The target is a response regulator from a Chloroflexota bacterium, possibly a single domain of it.

Target sequence: MATIVFCEDQGVVRELIWVAMKPTPHLIKVAADGQEGLELIVRMRPQLIVTDVVMPRMGGFKLAAAVRHAASLRHIPIVFMTASLQPDEIGQFAAHGAIAHIAKPFSPNELRETISDVLTGTRQHMDARFATVR

Starting minibinder: MDLDSFSRKQRIDLLAFAHLKVLFPGKEELNEGRVRRTLNSMSDEDLREWVHAVVRVLAPESEEFREQLEKVGNQ

Predicted starting complex, target first:
């Protein structure tokens, strides 16, 4: 069981995340923007952060930068959710310390599998895989 | 309506509509070709699970989605 903080600004997408994660043993907290997300992260110290890139007030890149600059938080893995497949944007994920990304649209199973891989450290991935859109 | 009896085509059509028109309207990076390519790569089991999730979340919130659900289910 792990605590996972999601950041997603669309209410119906947040509900889909809840539904997708329901069969897992994890404790899910879902924030509507990066500022609310950061507040949850500071308070709850999650084992994983999953964030959309584009959000009001504080986007995912700015959230990731804040997490990486805080000594007590910088170890927490970050996964970006994105509709973009542009190589330069994917490269920015690594620059912000993200360990993986999830392309929209994503299935419930893909979300759960990515989270499981990150949490167990069972990622048999080269750096080139992280840079590759999927 | 019996979502478990939907064909693969019905599931893909409904999910594509949900993503393109309701969840991510006007998002240029998420066009019909890309959405359908992703959906067509999925197993029947994953599509079925996703249809149930999308209906549960969107049917109460979107008249446009409810109309499409009826059209797809009645084909």
């Amino acid at each position: 069981m792990a605590t996972i903080v999601f950041c997603e600004d669309q209410g119906v997408v947040r509900e889909l995340i809840w539904v997708a994660m329901k069969p897992t043993p994890h404790l899910i907290k879902v924030a509507a923007d990066g500022q609310e997300g950061l507040e949850l992260i500071v308070r709850m110290r999650p084992q994983l952060i999953v964030t959309d890139v584009v959000m009001p007030r504080m986007g995912g890149f700015k959230l990731a930068a804040a997490v990486r600059h805080a000594a007590s938080l910088r170890h927490i893995p970050i996964v970006f959710m994105t509709a973009s497949l542009q190589p330069d944007e994917i490269g920015q994920f690594a620059a912000h310390g993200a360990i993986a990304h999830i392309a929209k649209p994503f299935s419930p199973n893909e979300l759960r599998e990515t989270i499981s891989d990150v949490l167990t450290g069972t990622r048999q991935h080269m750096d080139a895989r992280f840079a590759t859109v999927r | 309506m019996d979502l478990d009896s939907f064909s693969r085509k019905q599931r893909i059509d409904l999910l594509a509509f949900a993503h393109l028109k309701v969840l991510f309207p006007g998002k240029e990076e998420l066009n019909e070709g890309r959405v359908r390519r992703t959906l067509n790569s999925m197993s029947d089991e994953d599509l079925r699970e996703w249809v149930h999730a999308v209906v549960r979340v969107l049917a109460p919130e979107s008249e446009e989605f409810r109309e499409q659900l009826e059209k797809v289910g009645n084909q």

All structures here are computed, and every effect comes from comparing modelled interfaces rather than from measurement.

The first mutant, L23S+D46W+W50F+V57L, is predicted to diminish binding severely. No reliable pose emerges. In the starting binder, L23 and V57 lie against V12 and L16 on a target helix, W50 covers the target's P105–P108 stretch, and D46 touches its N109. With all these sites altered together, no single change can be blamed, and the starting design remains the baseline.

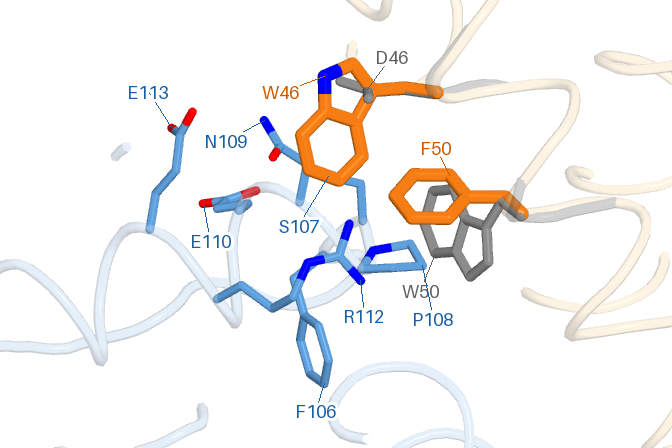
W50F and D46W overlaid on the earlier pose near target F106–R112, with old side chains gray, new ones orange and target residues blue. Dashes in these pictures mark polar contacts in a single prediction; the text follows the consensus of the predictions, so the two can differ.

D46N+A53N+V54M+E61L is also predicted to be very harmful. The model cannot place this binder with confidence. D46 gives up its charge, while A53 and V54 on the third helix, which only graze target L16, become larger. Crowding is possible, but there is no dependable pose to show it.

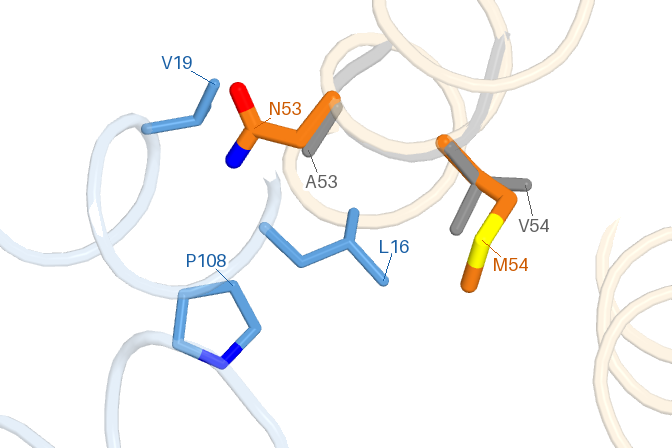
A53N and V54M overlaid on the earlier pose, beside target L16, V19 and P108.

H19F, on the binder's first helix, is predicted to boost binding. The histidine rests on target P105, and the phenylalanine reaches L16 as well, so a nonpolar ring probably suits the space between these hydrophobic residues. The pose shifts: binder T38 gains target F106 and S107, and M42 gains P108, while binder L23, F24 and E29 each give up some packing. This becomes the baseline.

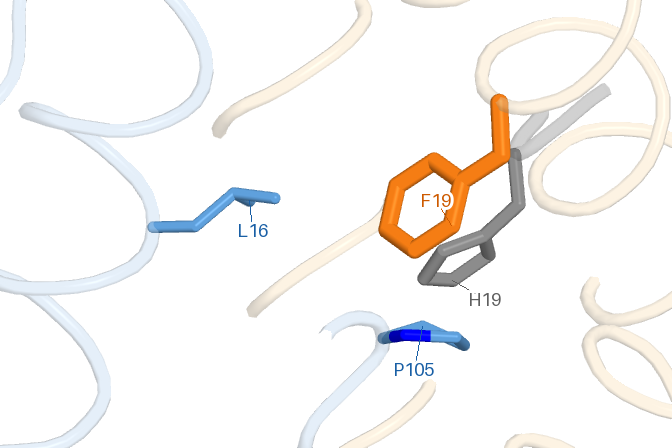
H19F with target L16 and P105.

On the second helix, V35T is predicted to be helpful. Valine only brushes target P105, whereas threonine, similar in shape but bearing a hydroxyl, sits firmly against it. No new hydrogen bond appears, binder L30 and T38 lose P105, and D46 loses a salt bridge to target R112, so the contacts explain the gain only in part. T35 joins F19 in the baseline.

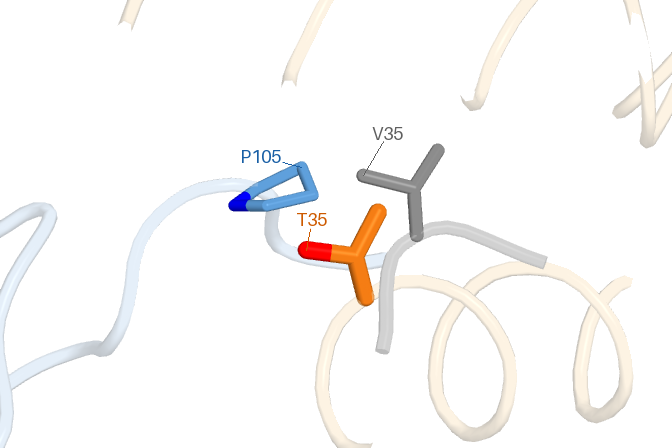
V35T next to target P105.

The mutant L23A+E28Q+N31S+W50I is predicted to be harmless, with no clear gain. Binder position 23 loses a backbone hydrogen bond to target Q10, and position 31 loses one to the backbone of A83. I50 keeps target L16 and P108 and adds V19, but lacks the tryptophan's reach to F106 and S107. New packing by binder F19 and A53 on the target helix may offset these losses. The baseline stays.

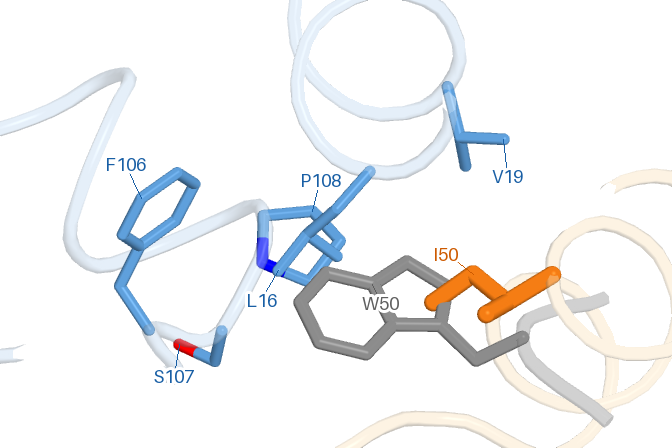
W50I among target L16, V19, F106, S107 and P108.

With T38W, predicted binding drops sharply. The binder's threonine fits against target F106 and S107, and the tryptophan mutant has no trustworthy pose. The site probably has too little room for an indole ring.

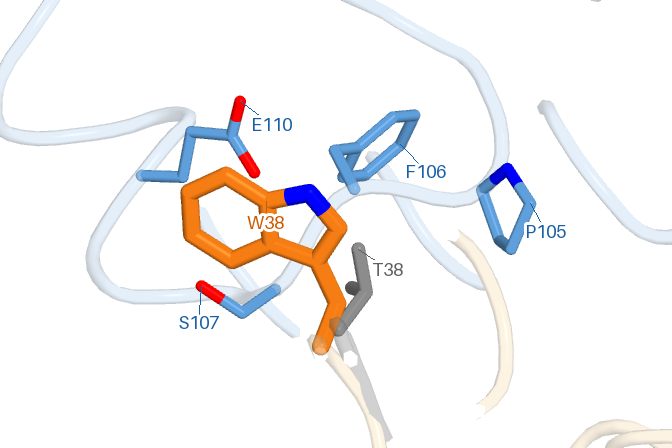
T38W overlaid on the earlier pose, by target P105, F106, S107 and E110.

V57E is predicted to do great harm. The valine, on the binder's third helix, lies against target V12 and E15. A glutamate there would put a charge beside a hydrophobic side chain and another acid, which may be why the binder adopts a different pose. E57 then forms a salt bridge with target K22, but that does not make up for the move.

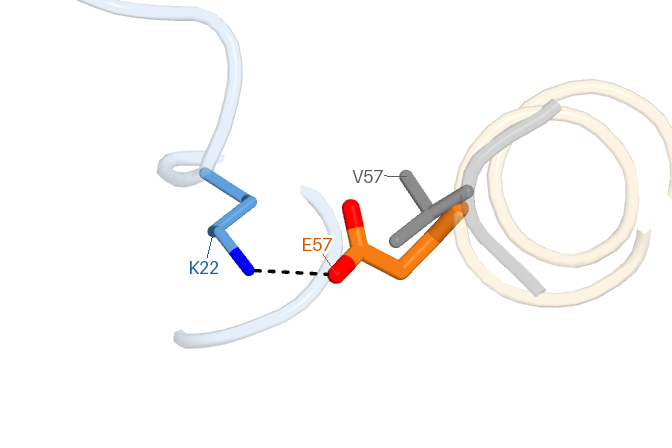
V57E and target K22, with the old binder overlaid on the new pose.

L23A+E28D+M42A+W50F is predicted to diminish binding. A23 keeps the backbone hydrogen bond to target Q10 but loses V12, and A42 hardly reaches P108, where methionine covered both S107 and P108. F50 gives up target F106 and S107 and gains V19 and A20. Position 28 has no lasting contact either way. Thinner coverage around S107 is a plausible cause, though no change is isolated, and the baseline stands.

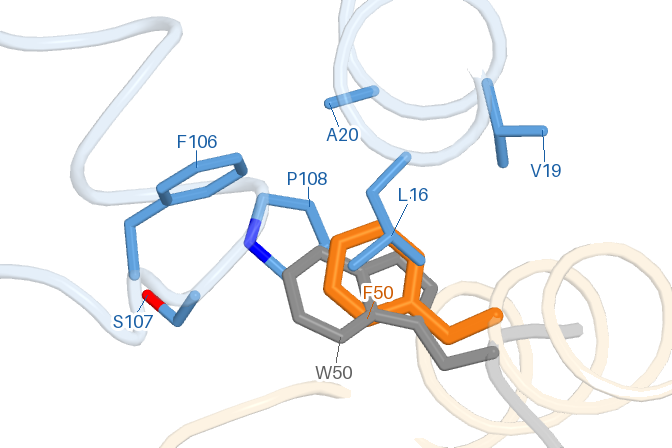
W50F with target L16, V19, A20 and F106–P108.

F24I, in the loop after the binder's first helix, has a neutral predicted effect. Phenylalanine touches target Q10, A83 and K104, while isoleucine keeps only A83, and binder V54 picks up target L16. The ring appears dispensable here, but the change brings no advantage and is not kept.

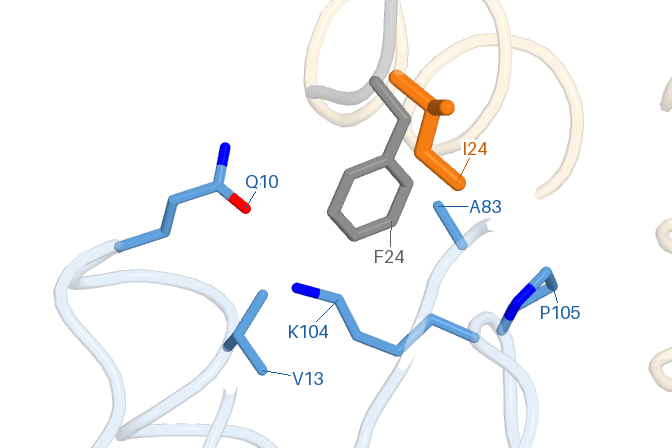
F24I near target Q10, V13, A83, K104 and P105.

D46I, near the start of the third helix, is predicted to be highly harmful. Both side chains rest on target P108, and the only contact lost is between binder V57 and target E15, which hardly explains so large an effect. Isoleucine does remove any chance of pairing with the nearby target R112, although that salt bridge is absent from this baseline too.

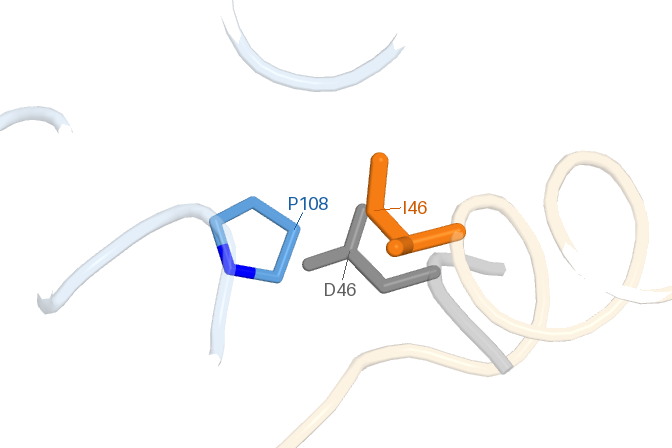
D46I beside target P108.

For E28P+W50F+A53K+V57S, the prediction is a large loss of binding. F50 leaves the target's F106–P108 stretch and lies wholly along the helix from V12 to V19. K53 settles on target E15 and V19 without a salt bridge, and S57 only skims the V12 and E15 that valine covered. Binder F19 also loses target L16. Weaker hydrophobic packing may be responsible, and a proline could disturb the binder's second helix, but these effects cannot be separated.

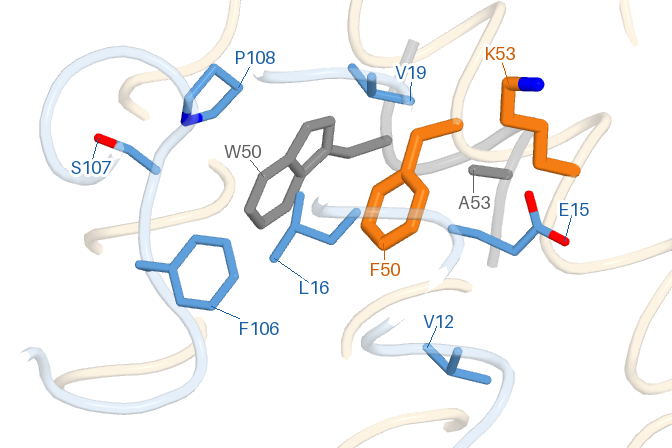
W50F and A53K with target V12, E15, L16, V19 and F106–P108.

Shortening a third-helix acid with E49D is predicted to be harmless. Glutamate leans on target V19, and aspartate scarcely reaches it. That contact seems to matter little, and the baseline is unchanged.

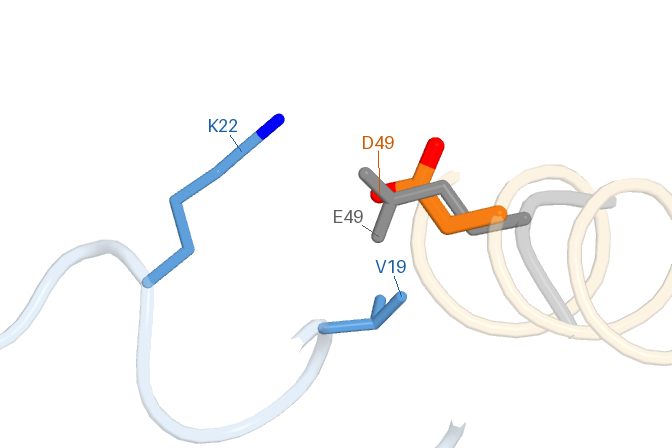
E49D near target V19 and K22.

F19L+F24K+E28I+V54K is predicted to diminish binding greatly. The model finds no convincing pose. The binder loses the ring spanning target L16 and P105 and gains lysines at position 24 and at position 54, which faces target V12 and L16. Charge near those nonpolar residues is a likely problem, but none of these changes is tested alone.

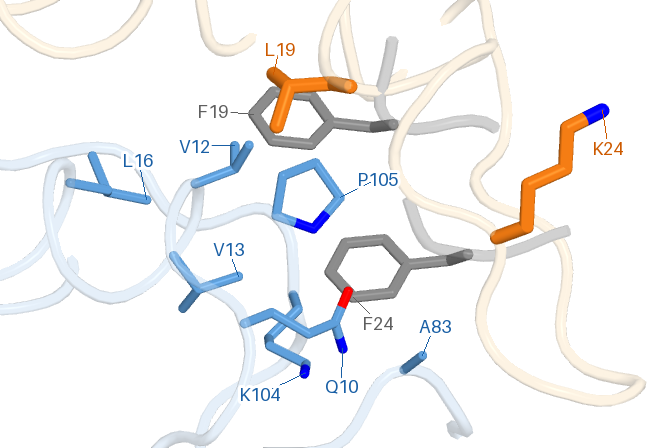
F24K and F19L with target Q10, V12, V13, L16, A83, K104 and P105.

V22I+T38V+M42I+E49A is predicted to boost binding substantially. Where V22 had no lasting contact, I22 lies against target Q10 and V12 and makes a backbone hydrogen bond to Q10, taking over from binder L23, which now meets K104 and P105. V38 replaces a hydroxyl with a methyl and adds target P105 to F106 and S107. I42 retains the methionine's contacts with target S107 and P108, while A49 only grazes V19. Branched hydrophobic side chains seem to fit both target surfaces well, though the credit belongs to the set. All are carried into the new baseline.

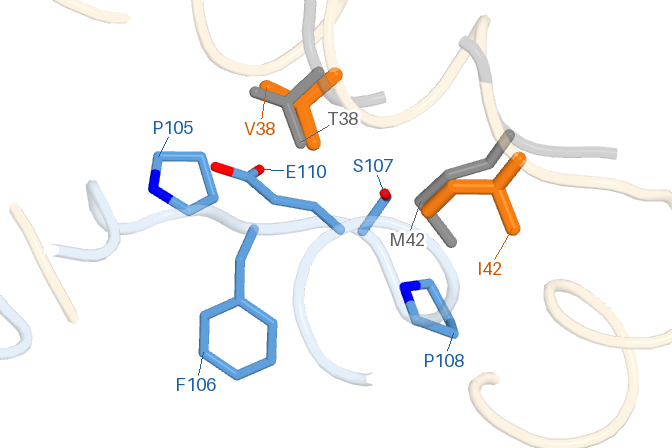
T38V and M42I along target P105–P108, with E110.

The conservative change D46E is predicted to be harmful. In this baseline D46 touches target P108 and forms a salt bridge with R112, and glutamate preserves both. The difference lies elsewhere: binder I22 loses its hold on target Q10 and V12, and L23 takes those contacts back. The longer acid may nudge the whole binder, so keeping the charge is apparently not enough. D46 stays.

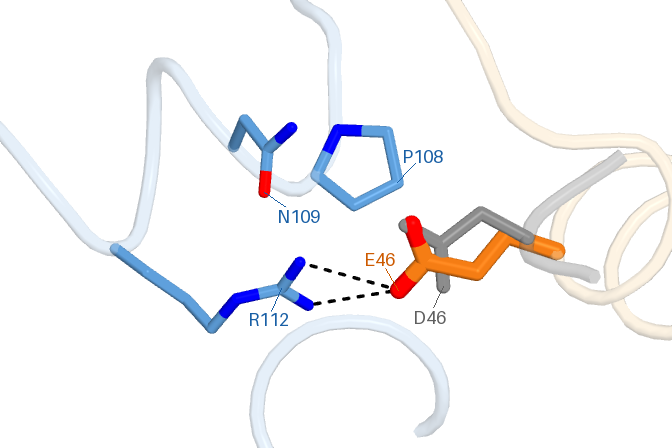
D46E with target P108, N109 and R112.

W50V is predicted to diminish binding. The binder's tryptophan hydrogen-bonds to the backbone of target L16 and spans L16, V19 and F106–P108, whereas valine reaches only L16 and V19. Binder I22 and R34 also lose hydrogen bonds to the target. Valine is probably too short to bridge the two surfaces. The isoleucine tolerated earlier still reached P108, although it came with other changes and on another baseline. W50 is retained.

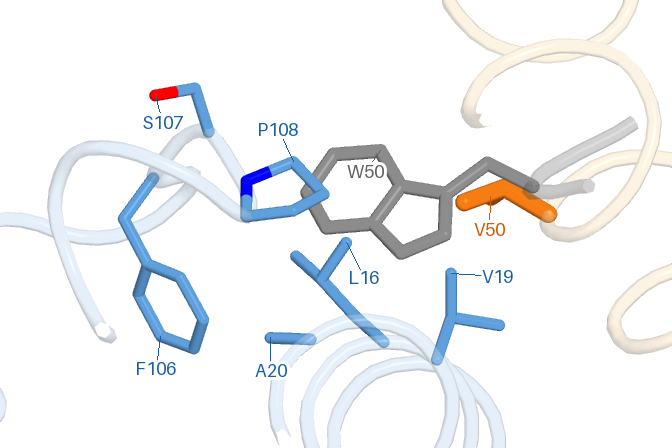
W50V among target L16, V19, A20 and F106–P108.

The best design overall is H19F+V22I+V35T+T38V+M42I+E49A, with a confidently modelled interface and much better predicted binding than the start.

Final sequence: MDLDSFSRKQRIDLLAFAFLKILFPGKEELNEGRTRRVLNSISDEDLRAWVHAVVRVLAPESEEFREQLEKVGNQ

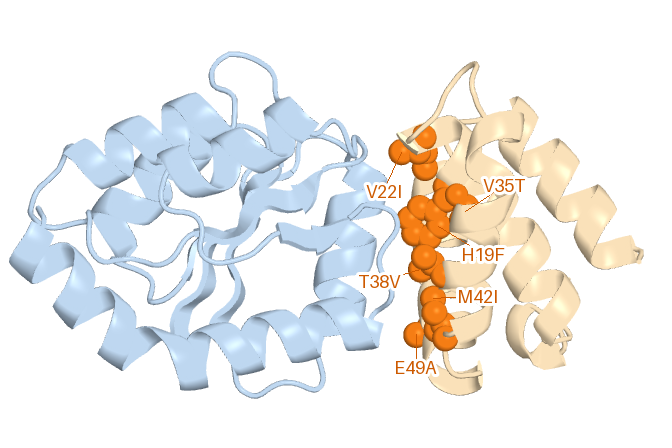
The whole final complex, with the target pale blue, the binder pale orange and side chains that differ from the start as orange spheres.

The predictions favor a binder that covers two neighboring target surfaces with mostly hydrophobic side chains: the helix carrying V12, E15, L16 and V19, and the stretch from K104 to P108. Aromatic rings at binder positions 19 and 50 link them, with phenylalanine preferred over histidine at 19 and tryptophan over valine at 50. Along target P105–P108, compact branched residues fit well: threonine at binder position 35 and, as part of a combined change, valine at 38 and isoleucine at 42. Binder I22, V54, V57 and L58 gather around target V12.

Polar contacts border this core, with binder D46 paired to target R112, R56 to E15, and R34 to the backbone of A83. Of these positions only 46 is varied, and the predictions prefer aspartate there to both glutamate and isoleucine. Positions 24 and 49 tolerate modest changes. The predictions argue against a bulky ring at 38 and an acid at 57, and, less directly, against polar or charged replacements elsewhere on the face that meets target V12 and L16.